# Designing an antibody Fv against a nucleoid-associated protein

The target was a nucleoid-associated protein, one of a class that helps organize bacterial chromosomes. Its binding site was a mostly helical surface with adjoining loops.

Target sequence: MTVQDYLLKFRKINSLESLEKLFDHLNYTLSDNQDIINMYRAADHRRAELVSGGRLFNVGEVPKSVWRYVV

Starting Fv: VH: EVQLVQSGAEVKKPGESLKISCKGSGYSFTSSFIGWVRQMPGKGLEWMGMIYPGSSATRYSPSFQGQVTISADKSITTAYLQWSSLKASDTAMYYCARIQSPYGDLRYGPWGQGTLVTVSS VL: DIVMTQTPLSSPVTLGQPASISCRSSQSLLSSNGNSYLSWLQQRPGQPPRLLIYKVSNRASGVPDRFSGSGAGTDFTLKISRVEAEDVGVYYCMQLLIAPPTFGGGTKVEIK

In silico complex, binder last:
Amino acid sequence: MTVQDYLLKFRKINSLESLEKLFDHLNYTLSDNQDIINMYRAADHRRAELVSGGRLFNVGEVPKSVWRYVV
Amino acid sequence: EVQLVQSGAEVKKPGESLKISCKGSGYSFTSSFIGWVRQMPGKGLEWMGMIYPGSSATRYSPSFQGQVTISADKSITTAYLQWSSLKASDTAMYYCARIQSPYGDLRYGPWGQGTLVTVSS
Amino acid sequence: DIVMTQTPLSSPVTLGQPASISCRSSQSLLSSNGNSYLSWLQQRPGQPPRLLIYKVSNRASGVPDRFSGSGAGTDFTLKISRVEAEDVGVYYCMQLLIAPPTFGGGTKVEIK
Repeated sequence: MTVQDYLLKFRKINSLESLEKLFDHLNYTLSDNQDIINMYRAADHRRAELVSGGRLFNVGEVPKSVWRYVV
Repeated sequence: EVQLVQSGAEVKKPGESLKISCKGSGYSFTSSFIGWVRQMPGKGLEWMGMIYPGSSATRYSPSFQGQVTISADKSITTAYLQWSSLKASDTAMYYCARIQSPYGDLRYGPWGQGTLVTVSS
Repeated sequence: DIVMTQTPLSSPVTLGQPASISCRSSQSLLSSNGNSYLSWLQQRPGQPPRLLIYKVSNRASGVPDRFSGSGAGTDFTLKISRVEAEDVGVYYCMQLLIAPPTFGGGTKVEIK
């Protein structure tokens, strides 16, 4: 699955708490290295969206200043 | 030029803690993973785990889960590998490597120069 | 975990002659996306590993064309067409399909 495919899954979630539950589940169950990497990137992108009041960004277009607020 | 520069060699006793570092430069630190690889004296390579420095999300090899902690400080573009209580069997060379996957072209490199950790009583 | 088996353990070679290193995986390295995730690393004496080949046959930047990779499924080969003195070192295959990534045991190339 691509970064965009995982991002669409994470975009069904609107709280950081629920996002971290889905991330933890996927981190436990995924074994394909490319899927793991793409999932991590998508989760991080969605974290950035959620800390920005739910603002949506295209993949690769999250402003640098937003990353300071992603824990 | 992309570089990974590791902290210097360490000589420690069993039971001591240790934190070694890997500083990245020449690329967007938060856009790439950093992996850690162990090489025991005279032996091959073993994958320990990786970190995505933007969020500090980590994944460990089952063999190293609970044995080490991988962390990062994105403000100084540095990843860390640390032990709370070293064992003599932790004596090894430790490498960090940048993990890239442009367009599905998953590959490891460049590598840091290595940090030799010697643990002896 | 995917077990990676390299042969030979040591390959003494006369300068200018070919070397061939074999790597076998315990399961196929072919992804559903059509790529096979097998890399070759070189480790010169006293140096860190260096990427030579990724996705079976793609040379990394700056790697001479005397290095070539081939194979499919579970069987892979690194060839050095004419060994030079600078090629002395240990060569590792590495699978990147299934976490955790795993390495072969290494093949030492040395000049005889």

Binder residues carry H: for the heavy chain or L: for the light chain, and target residues have no prefix. Numbering is sequential along each chain, not by an antibody scheme.

The site combined a hydrophobic patch (Phe23, Ile36, Ile37, Tyr40), bordered by Asn27, Arg41 and Asp44, with a polar stretch from Ser31 to Gln34. The heavy chain covered the patch, and CDR-L3 ran along the polar stretch. Each mutant was compared with the parent, meaning the best design up to that point. All structures and binding changes were computed predictions, not measurements.

## 1. L:Ile98Leu and L:Pro101Asn

In CDR-L3, L:Ile98 rested against Ser31 and L:Pro101 grazed Asn33. The double mutant was predicted to keep about the affinity of the parent, which stayed in place. L:Leu98 reached Asp32 as well as Ser31, and L:Asn101 hydrogen-bonded to Asn33. Losses elsewhere, including heavy-chain contacts with Asp44 and Ile37, may have offset these gains.

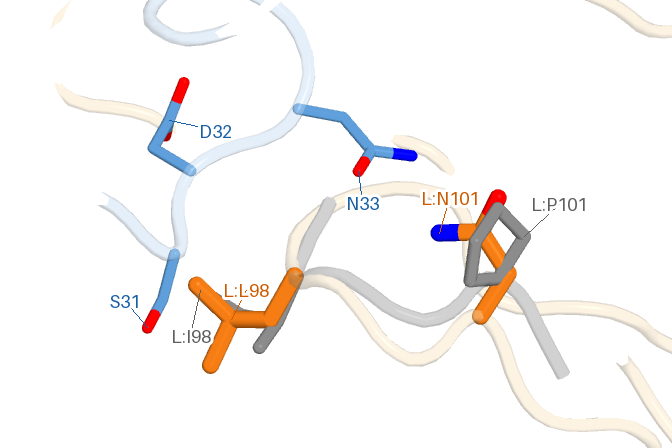
L:Ile98Leu and L:Pro101Asn beside Ser31, Asp32 and Asn33, with old side chains gray, new ones orange and target residues blue. Here and below, any dashes link polar atoms that lie close in one sampled model; the text follows the consensus of the predictions, so the two can differ.

## 2. H:Phe33Trp

H:Phe33 in CDR-H1 lay against Ile37 and Tyr40. Enlarging it to tryptophan was likely a wash for predicted binding, and the parent was retained. The tryptophan hydrogen-bonded to Tyr40, but the Fv adopted a different pose, so the result said little about how the larger ring would fit the original arrangement.

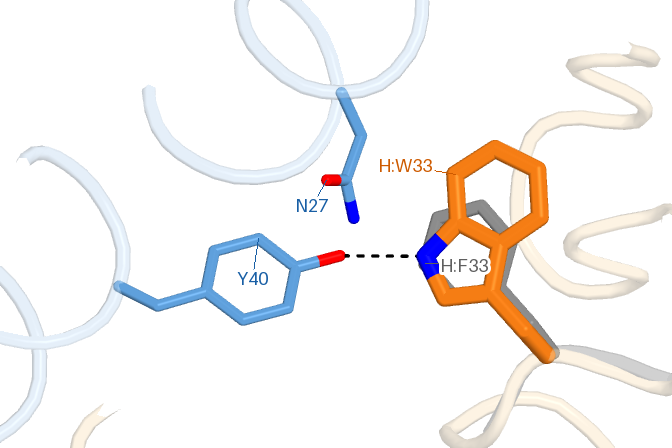
H:Phe33Trp near Asn27 and Tyr40, with the parent laid onto the new pose.

## 3. H:Thr58Ile

H:Thr58 in CDR-H2 made backbone hydrogen bonds to Asn27 and Tyr40. Relative to the parent, isoleucine made the Fv a poorer predicted binder. H:Ile58 only brushed those residues. Although the lost bonds belonged to the backbone, a bulkier, nonpolar side chain may have shifted the strand enough to disturb them.

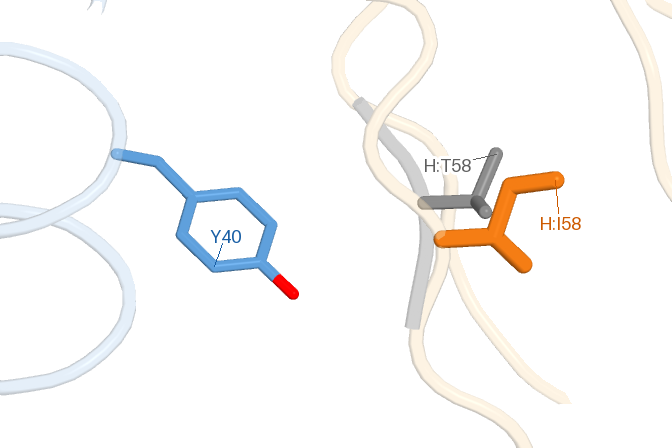
H:Thr58Ile beside Tyr40.

## 4. H:Gly54Ala

H:Gly54 in CDR-H2 had only marginal contact with Asp44 and Val70. The alanine mutant was predicted to gain affinity and became the parent. H:Ala54 still just skimmed Asp44, while hydrogen bonds from H:Ser55 to Asp44 and from framework H:Lys74 to the Val70 backbone disappeared. The contacts did not explain the gain, though alanine, being less flexible than glycine, may have steadied the loop.

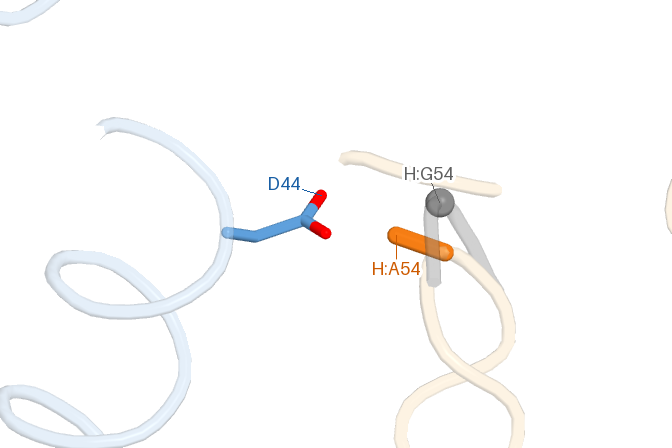
H:Gly54Ala next to Asp44.

## 5. H:Phe33Asn and H:Thr58Ile

In this parent, H:Phe33 covered Ile37 and Tyr40, and the H:Thr58 backbone bonded to Tyr40. The pair was a predicted setback. H:Asn33 kept Tyr40 but lost Ile37, the H:Ile58 backbone bonded to Asn27 instead of Tyr40, and H:Arg59 came away from Ile36. A small amide plausibly covered the hydrophobic patch less well, but H:Thr58Ile had already been unfavorable alone, so the asparagine's share was unclear.

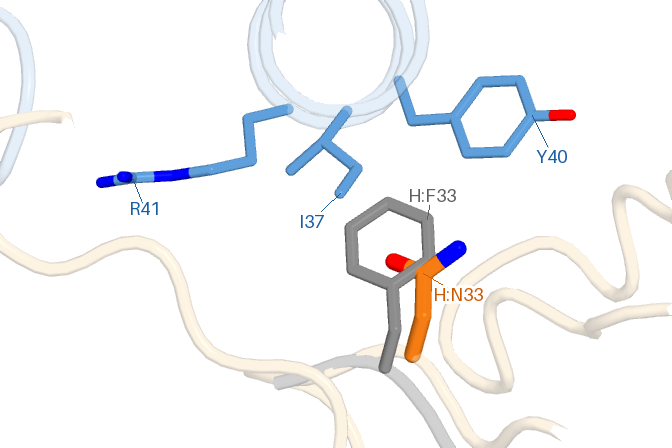
H:Phe33Asn with Ile37, Tyr40 and Arg41.

## 6. H:Arg59Pro and L:Tyr37Pro

H:Arg59 in CDR-H2 hydrogen-bonded to the backbones of Asn27 and Leu30 and leaned on Ile36, while L:Tyr37 in CDR-L1 lightly touched Gln34. The prolines made the Fv a far poorer predicted binder than the parent. The mutant could not be placed reliably on the target. Proline cannot donate arginine's hydrogen bonds and could have distorted either loop, but the two effects were not separated.

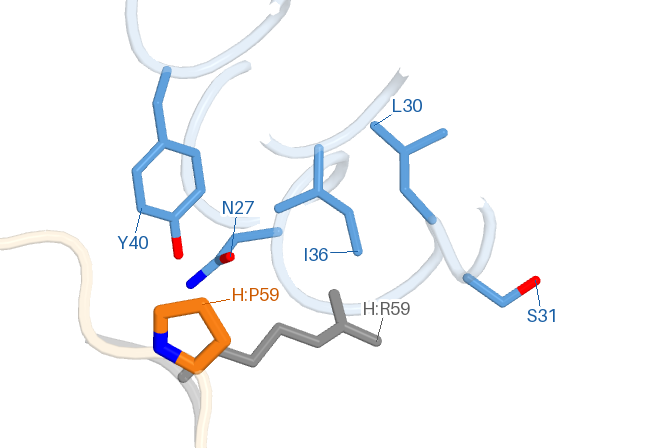
H:Arg59Pro laid onto the parent's pose, near Asn27, Leu30 and Ile36.

## 7. L:Pro101Leu

L:Pro101 in CDR-L3 sat just within reach of Asn33. The leucine mutant was predicted to lose much of the parent's affinity. No dependable pose emerged, so there were no new contacts to interpret. Since asparagine had been tolerated here in mutant 1, the likelier problem was a bulky hydrophobic group beside Asn33, rather than the loss of proline itself.

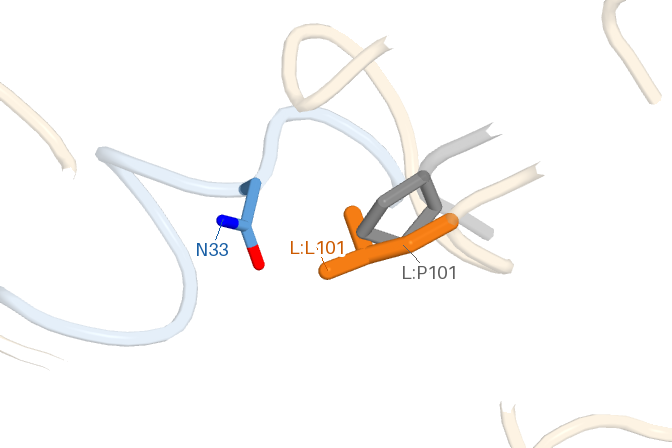
L:Pro101Leu beside Asn33.

## 8. H:Ser31Gly and H:Phe33Thr

In CDR-H1, H:Ser31 grazed Arg41 and H:Phe33 lay across Ile37 and Tyr40. Together the mutations were likely a setback for modelled binding. H:Gly31 still grazed Arg41, while H:Thr33 held Ile37 but not Tyr40. The H:Thr58 backbone also lost Tyr40, although H:Thr30 gained contact with Trp67. Poorer coverage of Tyr40 was a plausible cause, and added flexibility from glycine was another.

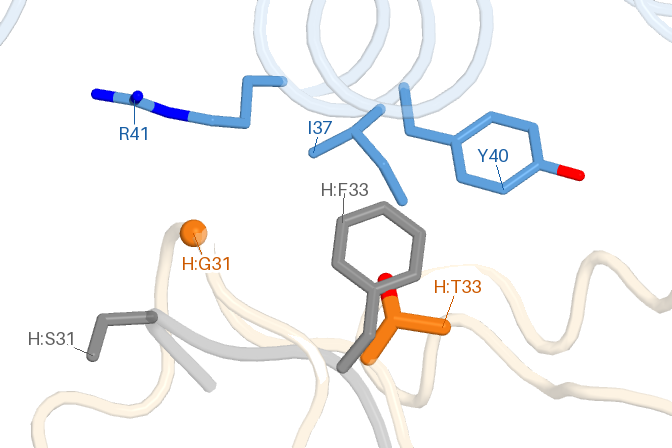
H:Phe33Thr and H:Ser31Gly near Ile37, Tyr40 and Arg41.

## 9. L:Leu97Val and L:Ile98Val

In CDR-L3, L:Leu97 shared a backbone-to-backbone hydrogen bond with Asn33, and L:Ile98 rested on Ser31. Relative to the parent, the valines made the Fv a much poorer predicted binder. Both contacts survived, and H:Lys74 even regained its bond to Val70, so the contacts left the drop unexplained. Shorter side chains may have supported the loop less well.

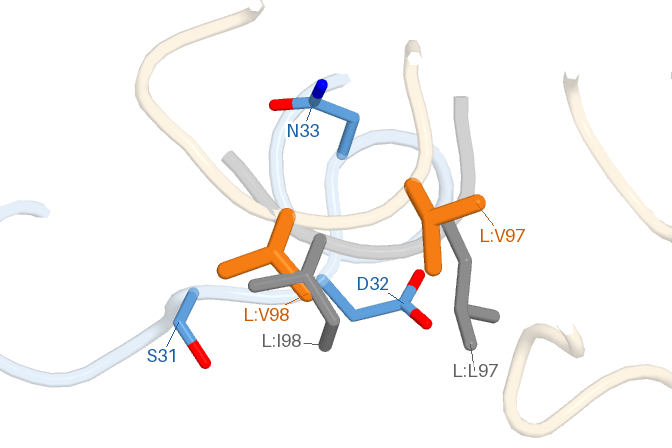
L:Leu97Val and L:Ile98Val along Ser31, Asp32 and Asn33.

## 10. H:Pro53Val and L:Ser31His

H:Pro53 in CDR-H2 had no consistent contact with the target, and L:Ser31 in CDR-L1 scarcely reached Asp32. The mutant was predicted to gain affinity, and both mutations were carried forward. L:His31 hydrogen-bonded to Asp32, while H:Val53 remained out of steady contact. H:Phe33 also picked up Arg41, and H:Met50 met Tyr40. Histidine's longer reach toward the acidic side chain offered a likely explanation, but an indirect contribution from valine could not be excluded.

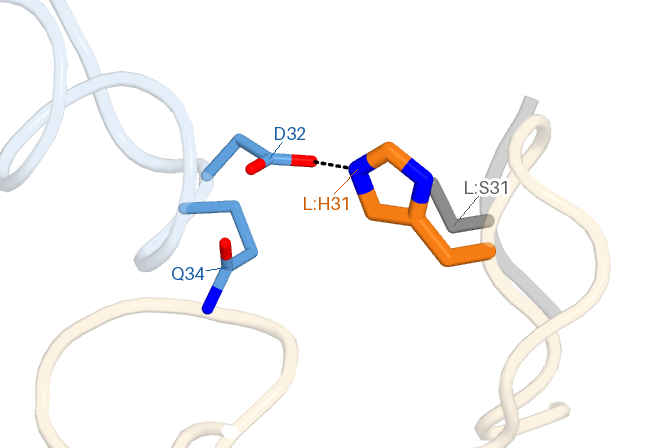
L:Ser31His with Asp32 and Gln34.

## 11. L:Ala99Leu

The backbone of L:Ala99 in CDR-L3 hydrogen-bonded to that of Ser31. Leucine here was a predicted setback. It kept the bond and added packing against Asn33 and Ile36, and CDR-H3 gained contacts with Ile37 and Arg41. However, H:Arg59 lost Ile36 and H:Met50 lost Tyr40. The larger side chain may have competed for space that the heavy chain had used better.

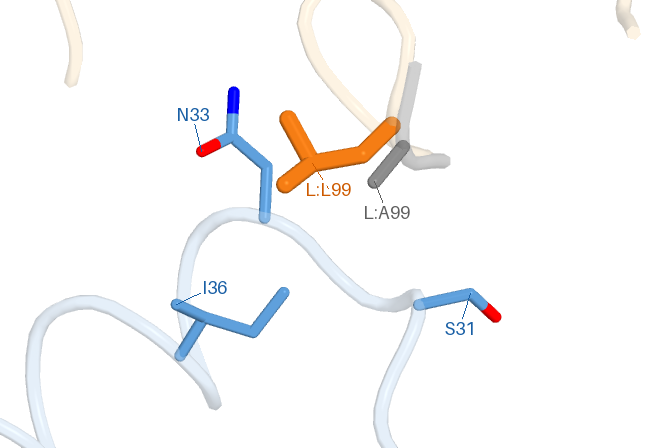
L:Ala99Leu among Ser31, Asn33 and Ile36.

## 12. H:Ala57Ile and L:Tyr37His

H:Ala57 in CDR-H2 nestled against Phe23 and Tyr40, and L:Tyr37 in CDR-L1 by now lay against Gln34. The mutations made the Fv a far poorer binder than the parent in the model. H:Ile57 kept its neighbors and added Arg47, but L:His37 had no stable target contact and the H:Thr58 backbone lost Asn27. New hydrogen bonds elsewhere, to Asp44 and Trp67, did not compensate. Crowding in CDR-H2, lost packing on Gln34, or both could have been responsible.

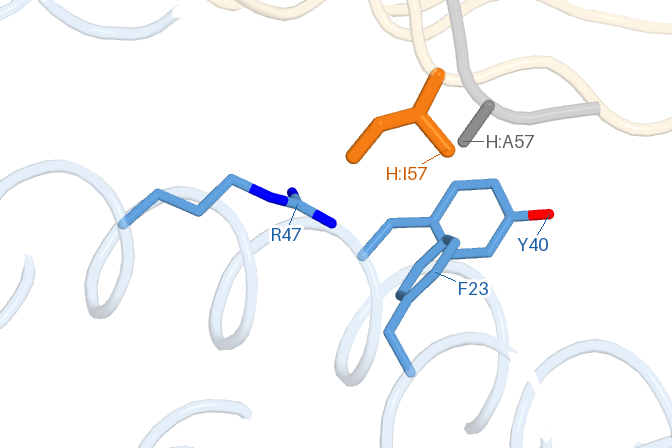
H:Ala57Ile with Phe23, Tyr40 and Arg47.

## 13. H:Phe33Ile

H:Phe33 now touched Ile37, Tyr40 and Arg41. The isoleucine mutant was expected to keep roughly the parent's affinity and was not adopted. H:Ile33 held Ile37 and Tyr40 but not Arg41. H:Tyr52 gained hydrogen bonds to Asp44 and the Tyr40 backbone, while H:Ala57 and H:Thr58 lost their interactions with Tyr40. An aromatic ring therefore seemed dispensable when another sizeable hydrophobic side chain spanned the patch.

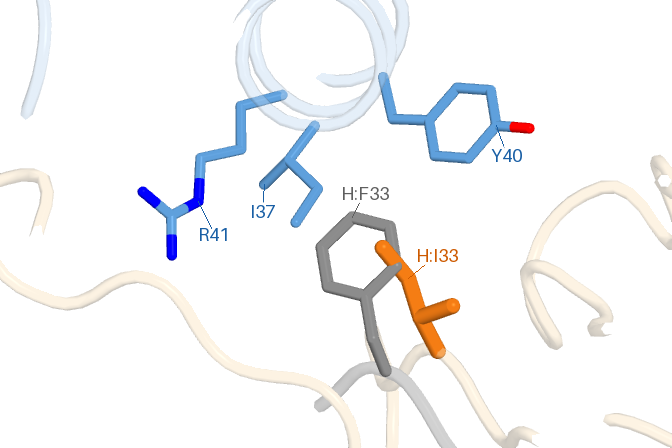
H:Phe33Ile against Ile37, Tyr40 and Arg41.

## 14. L:Pro101Ser

L:Pro101 still made only glancing contact with Asn33. Serine was likely a wash for computed affinity, so proline stayed. L:Ser101 hydrogen-bonded to Asn33, H:Met50 traded Tyr40 for Ile36, and H:Arg59 lost Ile36. As with asparagine, a compact polar residue appeared to fit, though its hydrogen bond brought no net benefit.

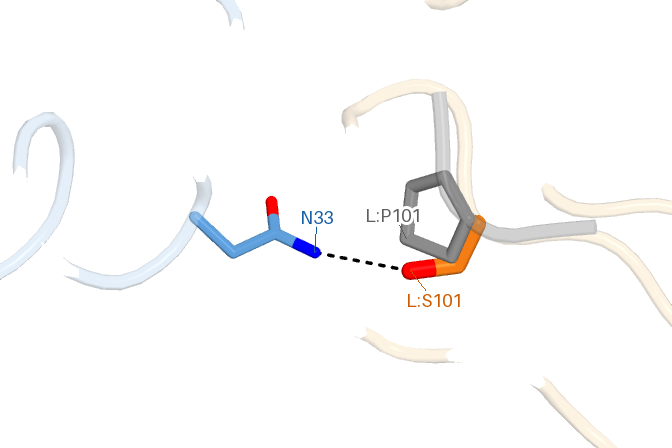
L:Pro101Ser next to Asn33.

## 15. L:His31Thr

L:His31 in CDR-L1 hydrogen-bonded to Asp32. Relative to the parent, threonine made the Fv a far poorer predicted binder. L:Thr31 had no lasting contact with the target. Like the original serine, it was probably too short to engage Asp32, which supported a role for the histidine in mutant 10.

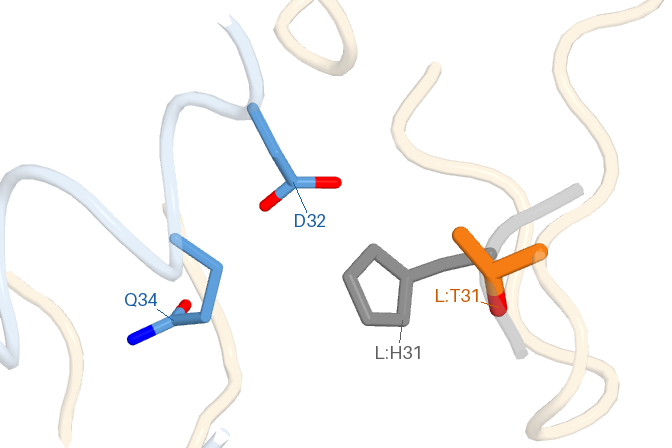
L:His31Thr near Asp32 and Gln34.

## 16. L:Leu96Phe and L:Pro101Ala

In CDR-L3, the L:Leu96 backbone hydrogen-bonded to Asn33, which L:Pro101 also brushed. The mutant was predicted to lose affinity heavily. L:Phe96 kept the bond and pressed against Asn33, while L:Ala101 fell out of steady contact. H:Leu106 gained Gln34, but H:Met50 lost Tyr40 and H:Arg59 lost Ile36. Hydrophobic bulk near Asn33 may again have been disruptive, although neither mutation was tested alone.

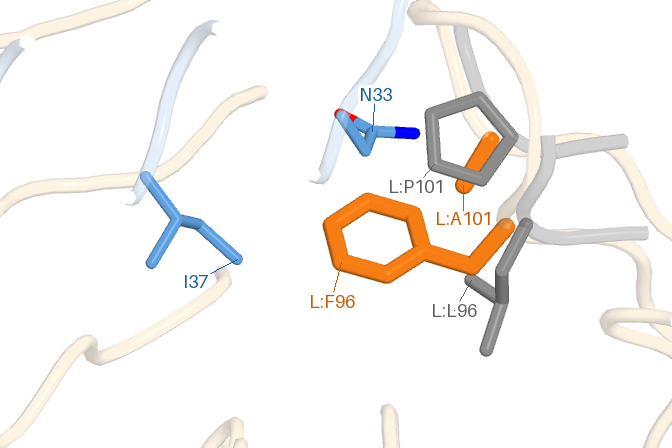
L:Leu96Phe and L:Pro101Ala with Asn33 and Ile37.

## 17. H:Ser101Asp

H:Ser101 in CDR-H3 hydrogen-bonded to Gln34. Aspartate was a predicted improvement and was kept. H:Asp101 preserved the bond and added packing against Ile37. The larger side chain probably filled the space better, and its negative charge may have suited nearby Arg41, although no salt bridge was seen.

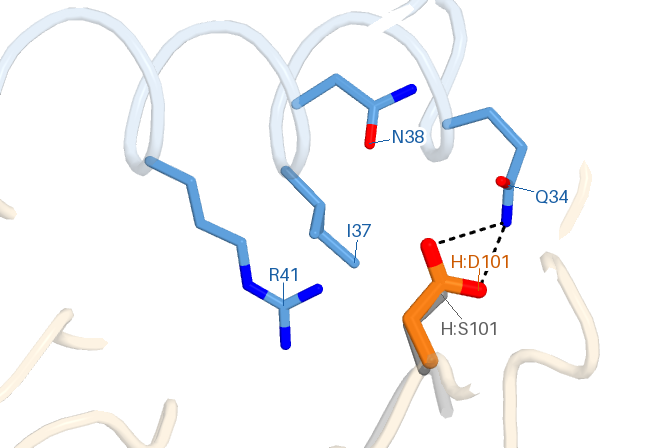
H:Ser101Asp among Gln34, Ile37, Asn38 and Arg41.

## The final design

Mutant 17 was the best design overall, carrying H:Pro53Val, H:Gly54Ala, H:Ser101Asp and L:Ser31His. It was predicted to bind far better than the starting Fv, and its interface was modelled with moderate confidence.

Final Fv: VH: EVQLVQSGAEVKKPGESLKISCKGSGYSFTSSFIGWVRQMPGKGLEWMGMIYVASSATRYSPSFQGQVTISADKSITTAYLQWSSLKASDTAMYYCARIQDPYGDLRYGPWGQGTLVTVSS VL: DIVMTQTPLSSPVTLGQPASISCRSSQSLLHSNGNSYLSWLQQRPGQPPRLLIYKVSNRASGVPDRFSGSGAGTDFTLKISRVEAEDVGVYYCMQLLIAPPTFGGGTKVEIK

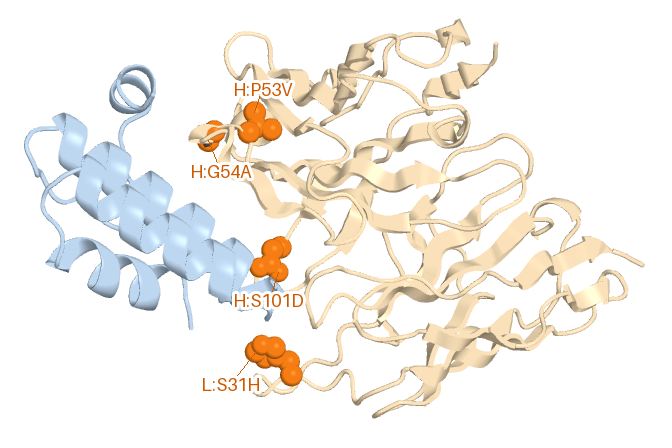
The final complex, with the target pale blue, the binder pale orange and side chains that differ from the start as orange spheres.

## What this target wants from a binder

Over the hydrophobic patch, the predictions favored a sizeable nonpolar residue at H:33, with phenylalanine or isoleucine spanning Ile37 and Tyr40. CDR-H2 supplied the surrounding contacts: H:Tyr52 against Tyr40, Arg41 and Asp44, small H:Ala57 against Phe23 and Tyr40, and hydrogen bonds from H:Thr58 and H:Arg59 around Asn27. Alanine was preferred to glycine at H:54, possibly for loop stability.

Along the polar stretch, they favored side chains able to reach a hydrogen-bond partner: histidine at L:31 for Asp32 and aspartate at H:101 for Gln34, with L:Tyr37 packed alongside. CDR-L3 held Ser31 and Asn33 mainly through the backbones of L:Leu96, L:Leu97 and L:Ala99. It did best with a small residue at L:99 and accepted proline or a compact polar residue at L:101.

The predictions disfavored extra hydrophobic bulk around Asn33, isoleucine at H:58 and threonine at L:31. Small polar residues at H:33, valines at L:97 and L:98, and replacements of H:Ala57, H:Arg59 or L:Tyr37 also fared poorly, but only as parts of double mutants, so their individual costs remained uncertain. A new contact was no guarantee of better predicted binding, especially when existing contacts with Ile36 or Tyr40 were lost in exchange.